# An antibody Fv against ribosomal protein uL14A

The surface covered by this antibody Fv lay across several strands of large ribosomal subunit protein uL14A, the neighbouring loops and a short piece of helix. It mixed hydrophobic side chains with a glycine-rich loop and scattered basic residues.

Target sequence: MSRGRGAASGTKYRMTLGLPVQAIMNCADNSGAKNLYIVSVFGTGARLNRLPAASCGDMVLATVKKGKPDLRKKIMPAIVVRQRKAWRRKDGVYLYFEDNAGVIVNPKGEMKGSAITGPVAKECADLWPRIASNAGTVV

Starting Fv: VH: QVQLVQSGAEVKKPGASVKVSCKAFGYTFTNSYIHWVRQAPGQGLEWVGWIAANIAYTNYAQKFQGRVTMTRDTSISTAYMELSRLRSDDTAVYYCARTLQMGHRLDIWGQGTMVTVSS VL: DIQMTQSPSSVSASVGDRVTIACRASESVNTRLNWYQQRPGKAPQLLIYAASSLYSGVPSRFSGSGSGTDFTLTINSLQPEDFATYYCQQPHKMVPTFGGGTKLEIK

Predicted structure:
Amino acid sequence: MSRGRGAASGTKYRMTLGLPVQAIMNCADNSGAKNLYIVSVFGTGARLNRLPAASCGDMVLATVKKGKPDLRKKIMPAIVVRQRKAWRRKDGVYLYFEDNAGVIVNPKGEMKGSAITGPVAKECADLWPRIASNAGTVV
Amino acid sequence: QVQLVQSGAEVKKPGASVKVSCKAFGYTFTNSYIHWVRQAPGQGLEWVGWIAANIAYTNYAQKFQGRVTMTRDTSISTAYMELSRLRSDDTAVYYCARTLQMGHRLDIWGQGTMVTVSS
Amino acid sequence: DIQMTQSPSSVSASVGDRVTIACRASESVNTRLNWYQQRPGKAPQLLIYAASSLYSGVPSRFSGSGSGTDFTLTINSLQPEDFATYYCQQPHKMVPTFGGGTKLEIK
């Protein structure tokens, strides 16, 4: 475990972006979706000209490529809960998950499903109270 | 020259509907998100909703759910906002504004469209 | 929704003065905060994005700072064209919200 530099002005370390637009991630909720195809990524900071990509805790617009038929015909918001790409925390610890995963939400961040399979990154749980309440494990 | 040009002022009676247009010039319209923001006389800015120009996904402020519809026509680079069941407190200037990425700044604004709702 | 509170609601100042305007978010928005200027009878115009980045063409007398919940806009050496209303805005992922505005008036 390495200790990172202190954050400037209380700002958290930038997360490494693990999920570009067009990536497919697992759906970790019990909504009936099996996977999620990322169509758009919501704002990721100041830089407009960067390639659009997401990390844990980011909201995206996604479609379901595998899952219940009524889910496959619409674009829905989702929140990334796990990423394979390692990232550095304020204390210098690097973390990664075995997969990329997200959960389907409404625009307010309320989950469509009622349960989350597998762990949820702390960065995600800290930003989204409804996800934190449905998470079994927060890492 | 990048700009958004809106339709002209409207006067409506309570209970009617209004449809405001916002035509984009000087950039690729489908790369953008069009927000609608209103301002009642002497008041601050109030967000109404946005539409993703490429996929027509919409998100509306809860206050306007059920009364507002946002659409676009990509062939003429134009976004629309329709507000139904108008009432006097809908009297405002309605602005369209763009962002090039969700969750980013509104860098270009239309000139505004005054909608007056009076009996 | 994230509530944005601006203070003061109005301020009187003279040309050449330094003015600071505050904006507070009800929950952390990290550095995702924009400032707009609205002159009377005109549409708003972007001044500052991402808390501290000046938009193209904005004079260097404007500066922004802050992160998390507390943000400031500072105008050094006011000019006559700076008398306007200023709005902060968090561009939160799905639901952006504006502050109530701060009217800057000539003393």
């Amino acid at each position: 475990m390495s200790r990172g530099r202190g954050a400037a002005s209380g700002t958290k370390y930038r997360m490494t972006l693990g999920l570009p637009v067009q990536a497919i991630m697992n759906c970790a909720d019990n909504s009936g979706a099996k996977n999620l195809y990322i169509v758009s990524v919501f704002g990721t900071g100041a830089r407009l000209n960067r390639l659009p990509a997401a990390s844990c805790g980011d909201m995206v617009l996604a479609t379901v490529k595998k899952g219940k038929p009524d889910l496959r015909k619409k674009i829905m918001p989702a929140i990334v809960v796990r990423q394979r790409k390692a990232w550095r925390r304020k204390d210098g610890v690097y973390l990664y998950f075995e997969d990329n995963a997200g959960v389907i939400v409404n625009p307010k961040g309320e989950m469509k499903g009622s349960a989350i399979t597998g762990p949820v990154a702390k960065e995600c749980a800290d930003l989204w109270p409804r996800i934190a309440s449905n998470a079994g494990t927060v890492v | 020259q990048v700009q958004l040009v809106q339709s002209g002022a409207e006067v409506k009676k309570p209970g009617a509907s209004v449809k405001v247009s916002c035509k984009a010039f000087g950039y690729t319209f489908t790369n953008s998100y069009i927000h609608w923001v209103r301002q009642a006389p002497g008041q601050g800015l109030e967000w109404v909703g946005w539409i993703a120009a490429n996929i027509a996904y919409t998100n509306y402020a809860q206050k306007f759910q059920g009364r507002v519809t946002m659409t676009r026509d990509t062939s003429i680079s134009t976004a629309y906002m329709e507000l139904s069941r108008l009432r006097s407190d809908d009297t405002a200037v309605y602005y369209c504004a763009r962002t090039l990425q969700m969750g980013h700044r509104l860098d270009i604004w239309g000139q505004g469209t005054m909608v007056t709702v009076s009996s | 929704d994230i509530q944005m509170t601006q203070s003061p609601s109005s301020v009187s100042a003279s040309v050449g003065d330094r003015v600071t305007i505050a904006c507070r978010a009800s929950e952390s928005v990290n550095t995702r905060l924009n400032w707009y200027q609205q002159r009377p009878g005109k549409a708003p115009q972007l001044l500052i994005y991402a808390a501290s980045s000046l938009y193209s063409g904005v004079p260097s007398r404007f500066s922004g700072s802050g992160s998390g919940t507390d943000f400031t806009l500072t105008i050094n050496s006011l000019q006559p064209e700076d008398f306007a209303t200023y709005y902060c805005q968090q561009p939160h992922k799905m639901v952006p919200t504006f502050g109530g505005g701060t009217k800057l008036e000539i003393k």

Heavy-chain residues carry the prefix H:, light-chain residues carry L:, and target residues have no prefix. Numbering is sequential along each chain and follows no antibody scheme. In each round, a script made one swap in the current lead, the best design up to that point. All structures and binding effects here came from computation, and none was measured.

## The CDR loops

Round 1 tried H:T99→K in CDR-H3, and it ranked worse than the starting design. Neither Fv could be placed reliably on the target, so no contact explained the cost of this longer, positively charged side chain.

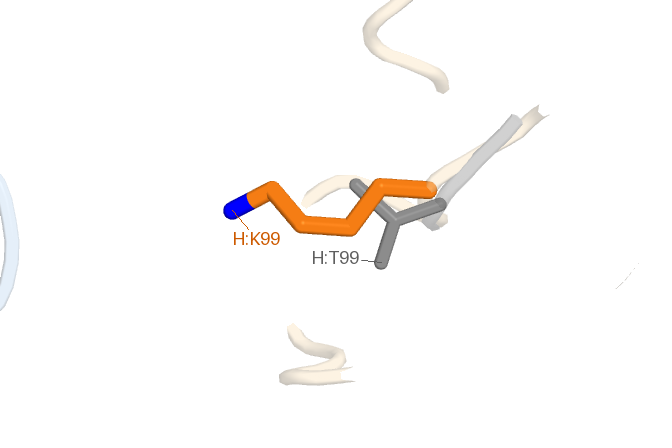
H:T99→K, with the old binder laid onto the new pose, the old side chain gray and the new one orange; target residues, blue in close-ups, are too distant to appear here. Only one of the repeated predictions is pictured each time, with dashes for its possible hydrogen bonds; the text goes by what most predictions agree on, which may be fewer bonds.

In round 2, H:M102→I in the same loop scored below the start. A flexible side chain became a stiffer, branched one, but the binding geometry was uncertain with either.

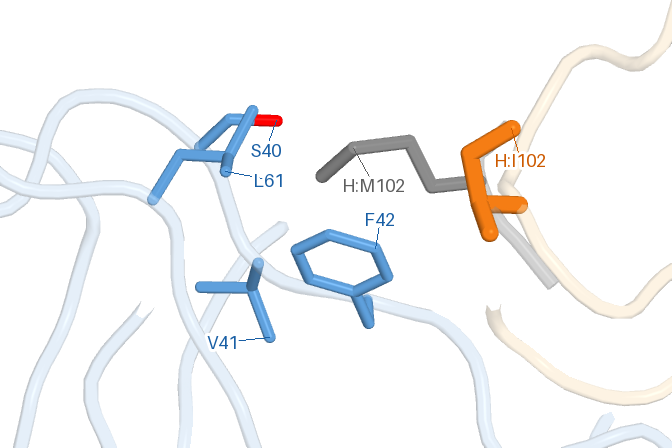
H:M102→I, with target S40, V41, F42 and L61.

Round 3 moved to CDR-L3 with L:M94→K, which was inferior by the score. Lysine added a charge where methionine was nonpolar, and the pose stayed unresolved.

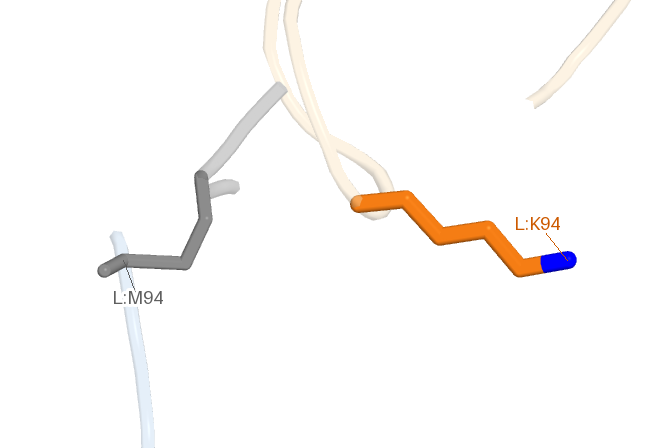
L:M94→K, with the old binder laid onto the new pose and no target residue near enough to draw.

The round 4 swap, H:M102→V, ranked worse, again without a dependable pose. Both β-branched replacements had now trailed methionine, suggesting that its reach or flexibility mattered.

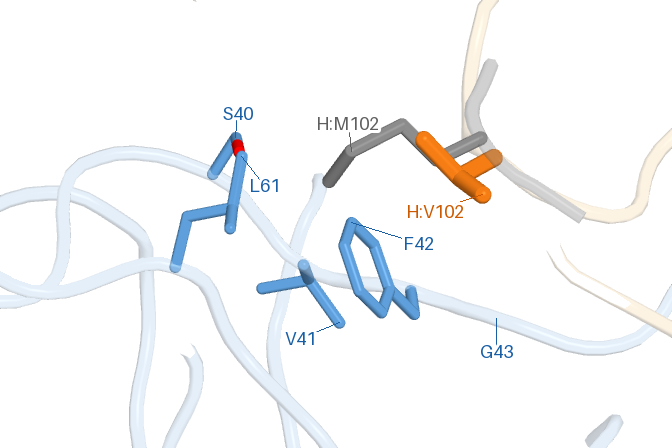
H:M102→V, with target S40 through G43 and L61.

In round 5, H:Y57→V in CDR-H2 made the Fv less likely to bind, by the model. The aromatic ring and hydroxyl were gone, but the placement was too doubtful to identify a lost partner.

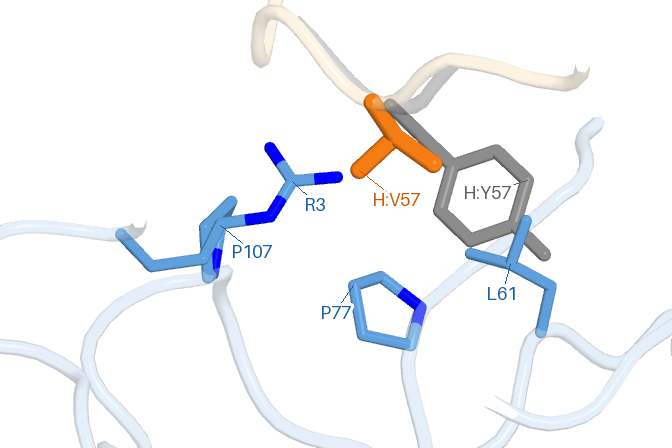
H:Y57→V, with the old binder laid onto the new pose, beside target R3, L61, P77 and P107.

Round 6 tested H:G103→Q in CDR-H3, which scored below the start. Glycine allows backbone turns that other residues resist, a possible reason that the uncertain structures could not confirm.

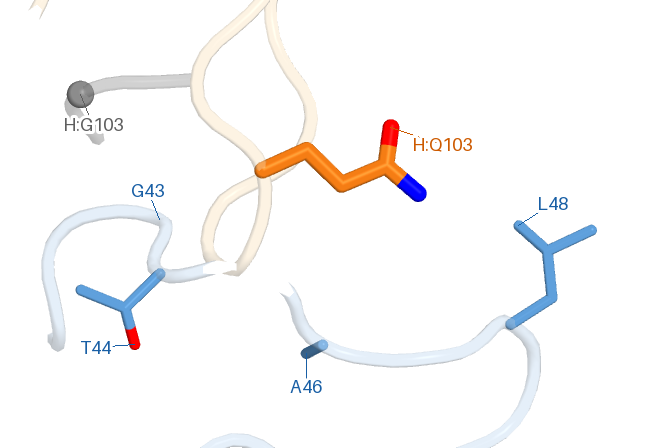
H:G103→Q, with the old binder laid onto the new pose, beside target G43, T44, A46 and L48.

With H:I55→D in CDR-H2, round 7 gave a variant that ranked worse. A hydrophobic side chain became acidic, with no trustworthy contacts to interpret before or after.

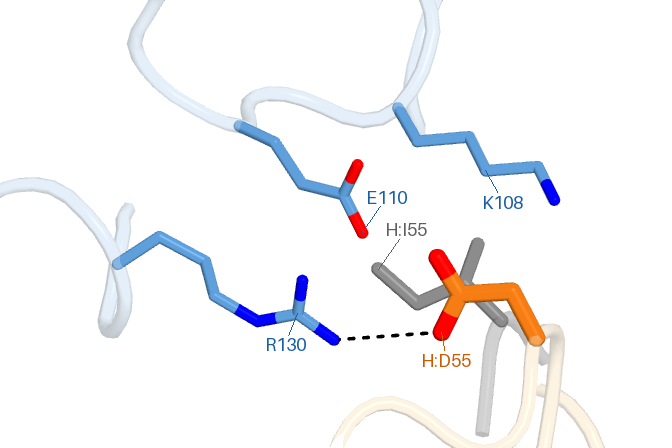
H:I55→D, with the old binder laid onto the new pose, beside target K108, E110 and R130.

In round 8, H:Q101→N in CDR-H3 was inferior by the score. Asparagine kept the amide on a shorter stalk, but the unsettled pose left open whether reach was the problem.

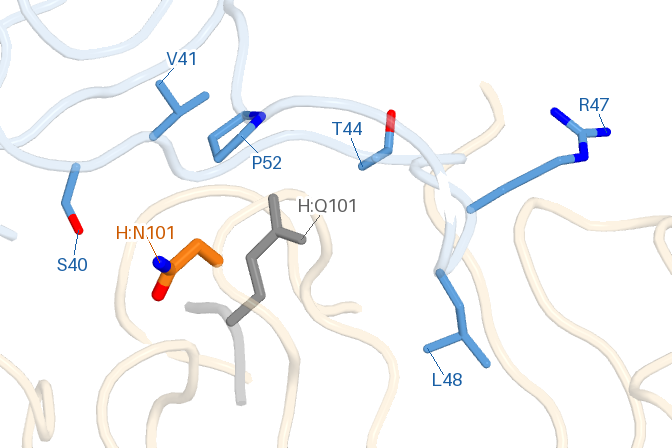
H:Q101→N, with target S40, V41, T44, R47, L48 and P52.

Round 9 brought L:M94→V, which scored below the start. As lysine had also lost here, the model seemed to prefer a side chain both long and nonpolar, although no reliable complex showed why.

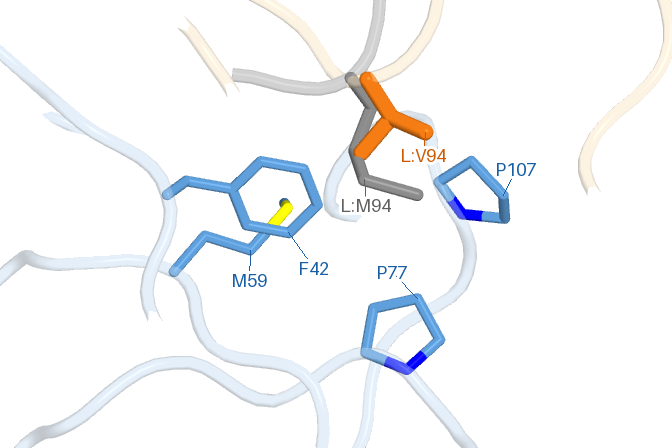
L:M94→V, with target F42, M59, P77 and P107.

Round 10 made H:Y33→P in CDR-H1, and the variant ranked worse. Proline removed the aromatic ring and constrained the backbone, and the placement remained unclear. The starting design was still the current lead.

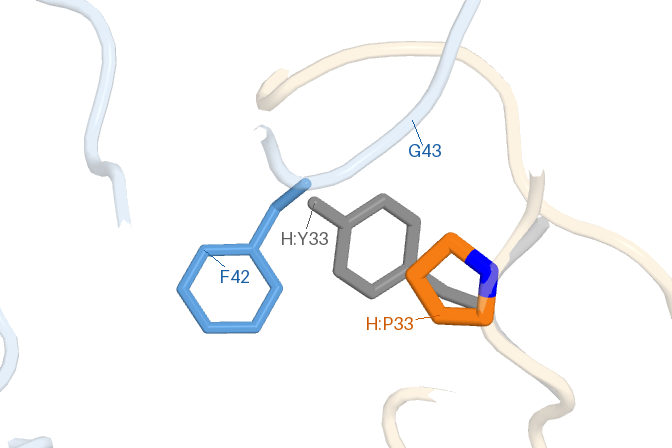
H:Y33→P, with the old binder laid onto the new pose, beside target F42 and G43.

## CDR-H3 and the glycine-rich loop

In round 11, H:H104→Q ranked better and became the current lead. Where there had been no reliable pose, H:Q104 now grazed target G43, T44, G45 and A46. A loop of such small residues leaves its backbone accessible, which may suit a flexible amide better than a rigid histidine ring. The contacts were too light to establish that.

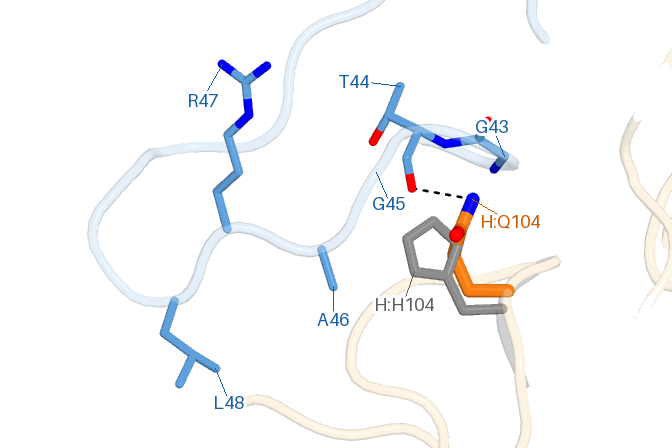
H:H104→Q, with the target loop from G43 to L48.

Round 12 added H:Q101→A, which scored below the current lead. The glutamine had brushed target V41 and G45, and with alanine the Fv could no longer be placed with confidence. Together with the asparagine result, this suggested that the position needed glutamine's length. H:Q101 stayed.

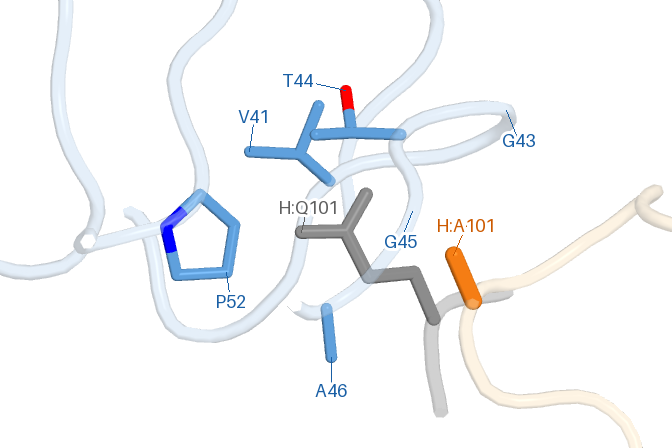
H:Q101→A, with target V41, G43 through A46, and P52.

## CDR-L3 and the patch around K108

Round 13 tried L:K93→T, which was far superior by the score and was carried forward. The lysine had rested against target W128, whereas the threonine lay against target K108. Elsewhere, L:D1 gained a salt bridge to K108, L:H92 settled against W128 and L:N30 against L127, while H:I55 lost its contact with I75.

Removing a long, positive side chain plausibly let the light chain approach the target's own lysine with less repulsion and crowding. If so, much of the benefit came through other residues finding partners.

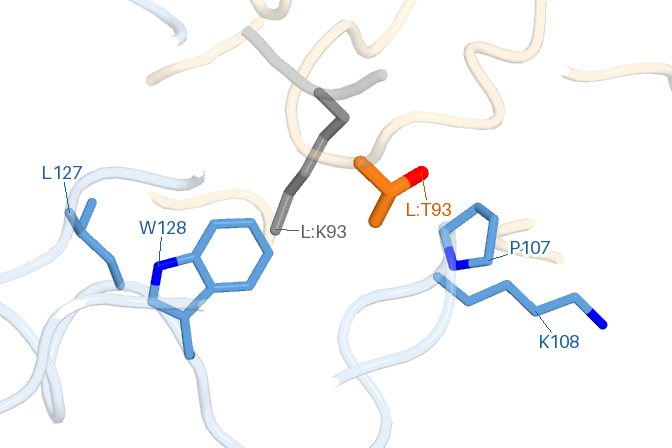
L:K93→T, with target P107, K108, L127 and W128.

## The heavy chain and the target's strands

In round 14, H:I55→D was applied to the current lead and ranked far worse. Isoleucine had sat against target V39, and with aspartate the pose became unreliable. A carboxylate pays heavily for giving up water beside a nonpolar side chain, which probably made it a poor fit. The same swap had also lost in round 7, and isoleucine was retained.

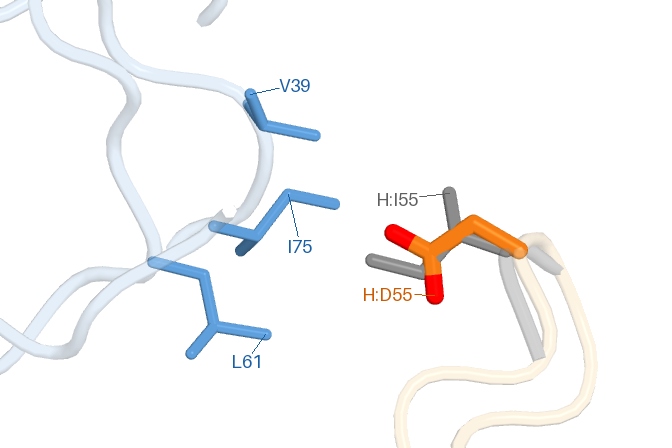
H:I55→D, with the variant laid onto the earlier design's pose, beside target V39, L61 and I75.

The round 15 swap, H:Y33→F, scored far above the current lead and was kept. Tyrosine had formed a hydrogen bond to target S40, while phenylalanine nestled against F42 and L61. H:N54 now hydrogen-bonded to S40 and the backbone of V39, and H:W50 gained contact with L61. In exchange, H:M102 gave up its contact with F42 and its backbone hydrogen bond with G43.

Dropping the hydroxyl apparently freed the ring to join a hydrophobic cluster while S40 found another partner. The earlier loss with proline was consistent with the ring itself being useful.

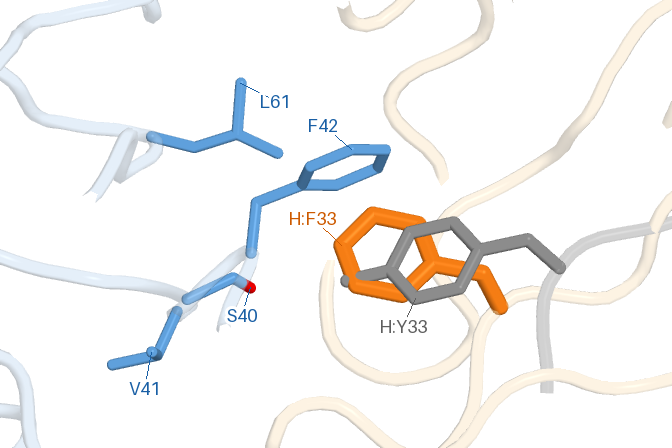
H:Y33→F, with target S40, V41, F42 and L61.

## The edges near L127 and L48

Round 16 tested L:N30→Y in CDR-L1, which ranked about level with the current lead and was not adopted. Asparagine had leaned on target L127. Tyrosine kept that contact, reached G10 and D126, and hydrogen-bonded to the D126 backbone, but L:H92 lost its packing against L127. The gains and the loss may have cancelled.

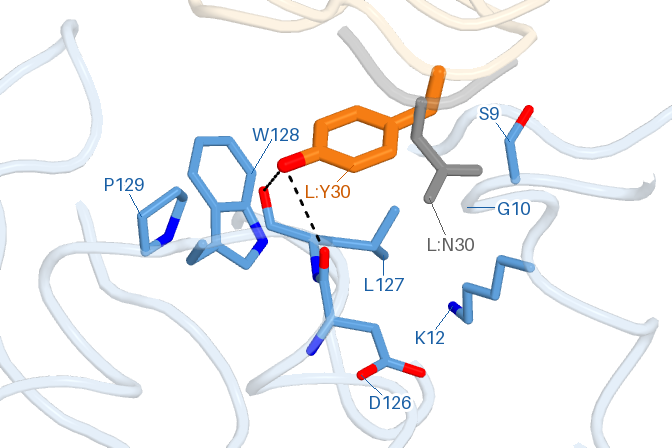
L:N30→Y, with target residues including G10, K12, D126, L127 and W128.

In round 17, H:D107→I in CDR-H3 left the Fv far less likely to bind, by the model, and was dropped. Aspartate had only skimmed target L48, and isoleucine made no consistent target contact. The larger losses lay further along the loop: H:Q101 no longer packed against V41 or hydrogen-bonded to its backbone, and H:M102 came away from L48. The aspartate may therefore have helped hold CDR-H3 in shape.

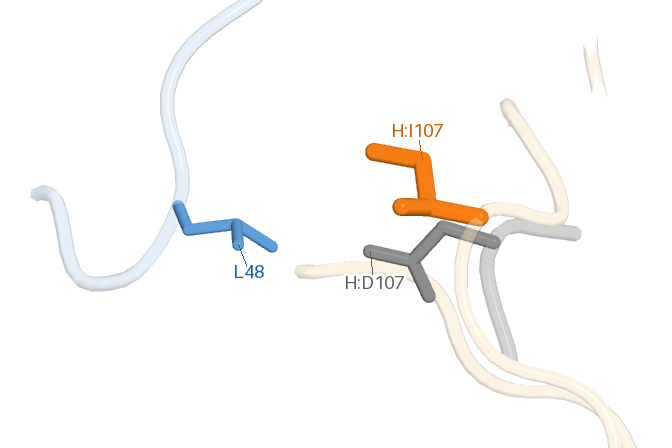
H:D107→I, with target L48.

## The whole interface

The best design overall combined H:H104→Q, L:K93→T and H:Y33→F. It ranked far better than the start, and its interface was predicted with confidence.

Final Fv: VH: QVQLVQSGAEVKKPGASVKVSCKAFGYTFTNSFIHWVRQAPGQGLEWVGWIAANIAYTNYAQKFQGRVTMTRDTSISTAYMELSRLRSDDTAVYYCARTLQMGQRLDIWGQGTMVTVSS VL: DIQMTQSPSSVSASVGDRVTIACRASESVNTRLNWYQQRPGKAPQLLIYAASSLYSGVPSRFSGSGSGTDFTLTINSLQPEDFATYYCQQPHTMVPTFGGGTKLEIK

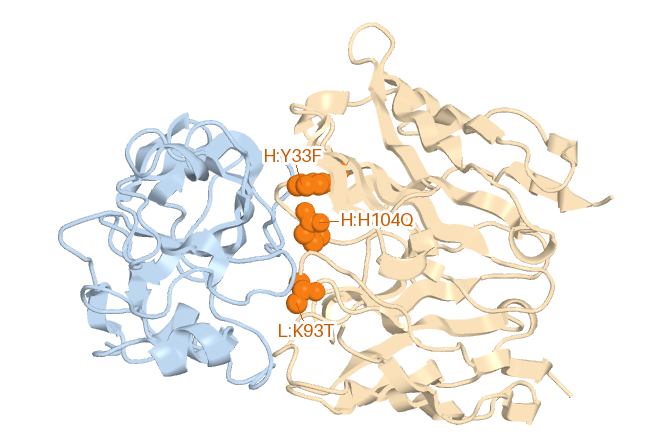
The final complex, with the target pale blue, the binder pale orange and the side chains that differ from the start as orange spheres.

## What the target wanted

The predictions favored aromatic and other nonpolar side chains over target F42 and L61. H:F33, H:W50 and L:M94 covered both, with the methionine also reaching M59, P77 and P107. H:I55 and H:Y57 extended the cover across L61 and I75. Beside this patch, the small amide residue H:N54 supplied hydrogen bonds to S40 and the V39 backbone.

Along the glycine-rich loop and the strand leading into it, the favored design bonded to the target's backbone. H:Q101 engaged V41 and G43, H:Q104 engaged G43, H:M102 engaged G45, and H:R105 engaged G45 and A46. Several of these bonds used the binder's own backbone, while H:L100, H:M102 and H:R105 gathered around L48. Long, flexible side chains were preferred at H:101, H:102 and H:104.

Near target K108, the model preferred a small, neutral residue at L:93, with acidic L:D1 forming the salt bridge and L:H92 covering L127 and W128. A bulkier residue at L:30 brought no net gain.

The predictions argued most clearly against aspartate at H:55, lysine at L:93, a hydroxyl on the H:33 ring and isoleucine in place of H:D107. They also disfavored shortening H:Q101 and, with less structural support, β-branched replacements for H:Y57, H:M102 or L:M94.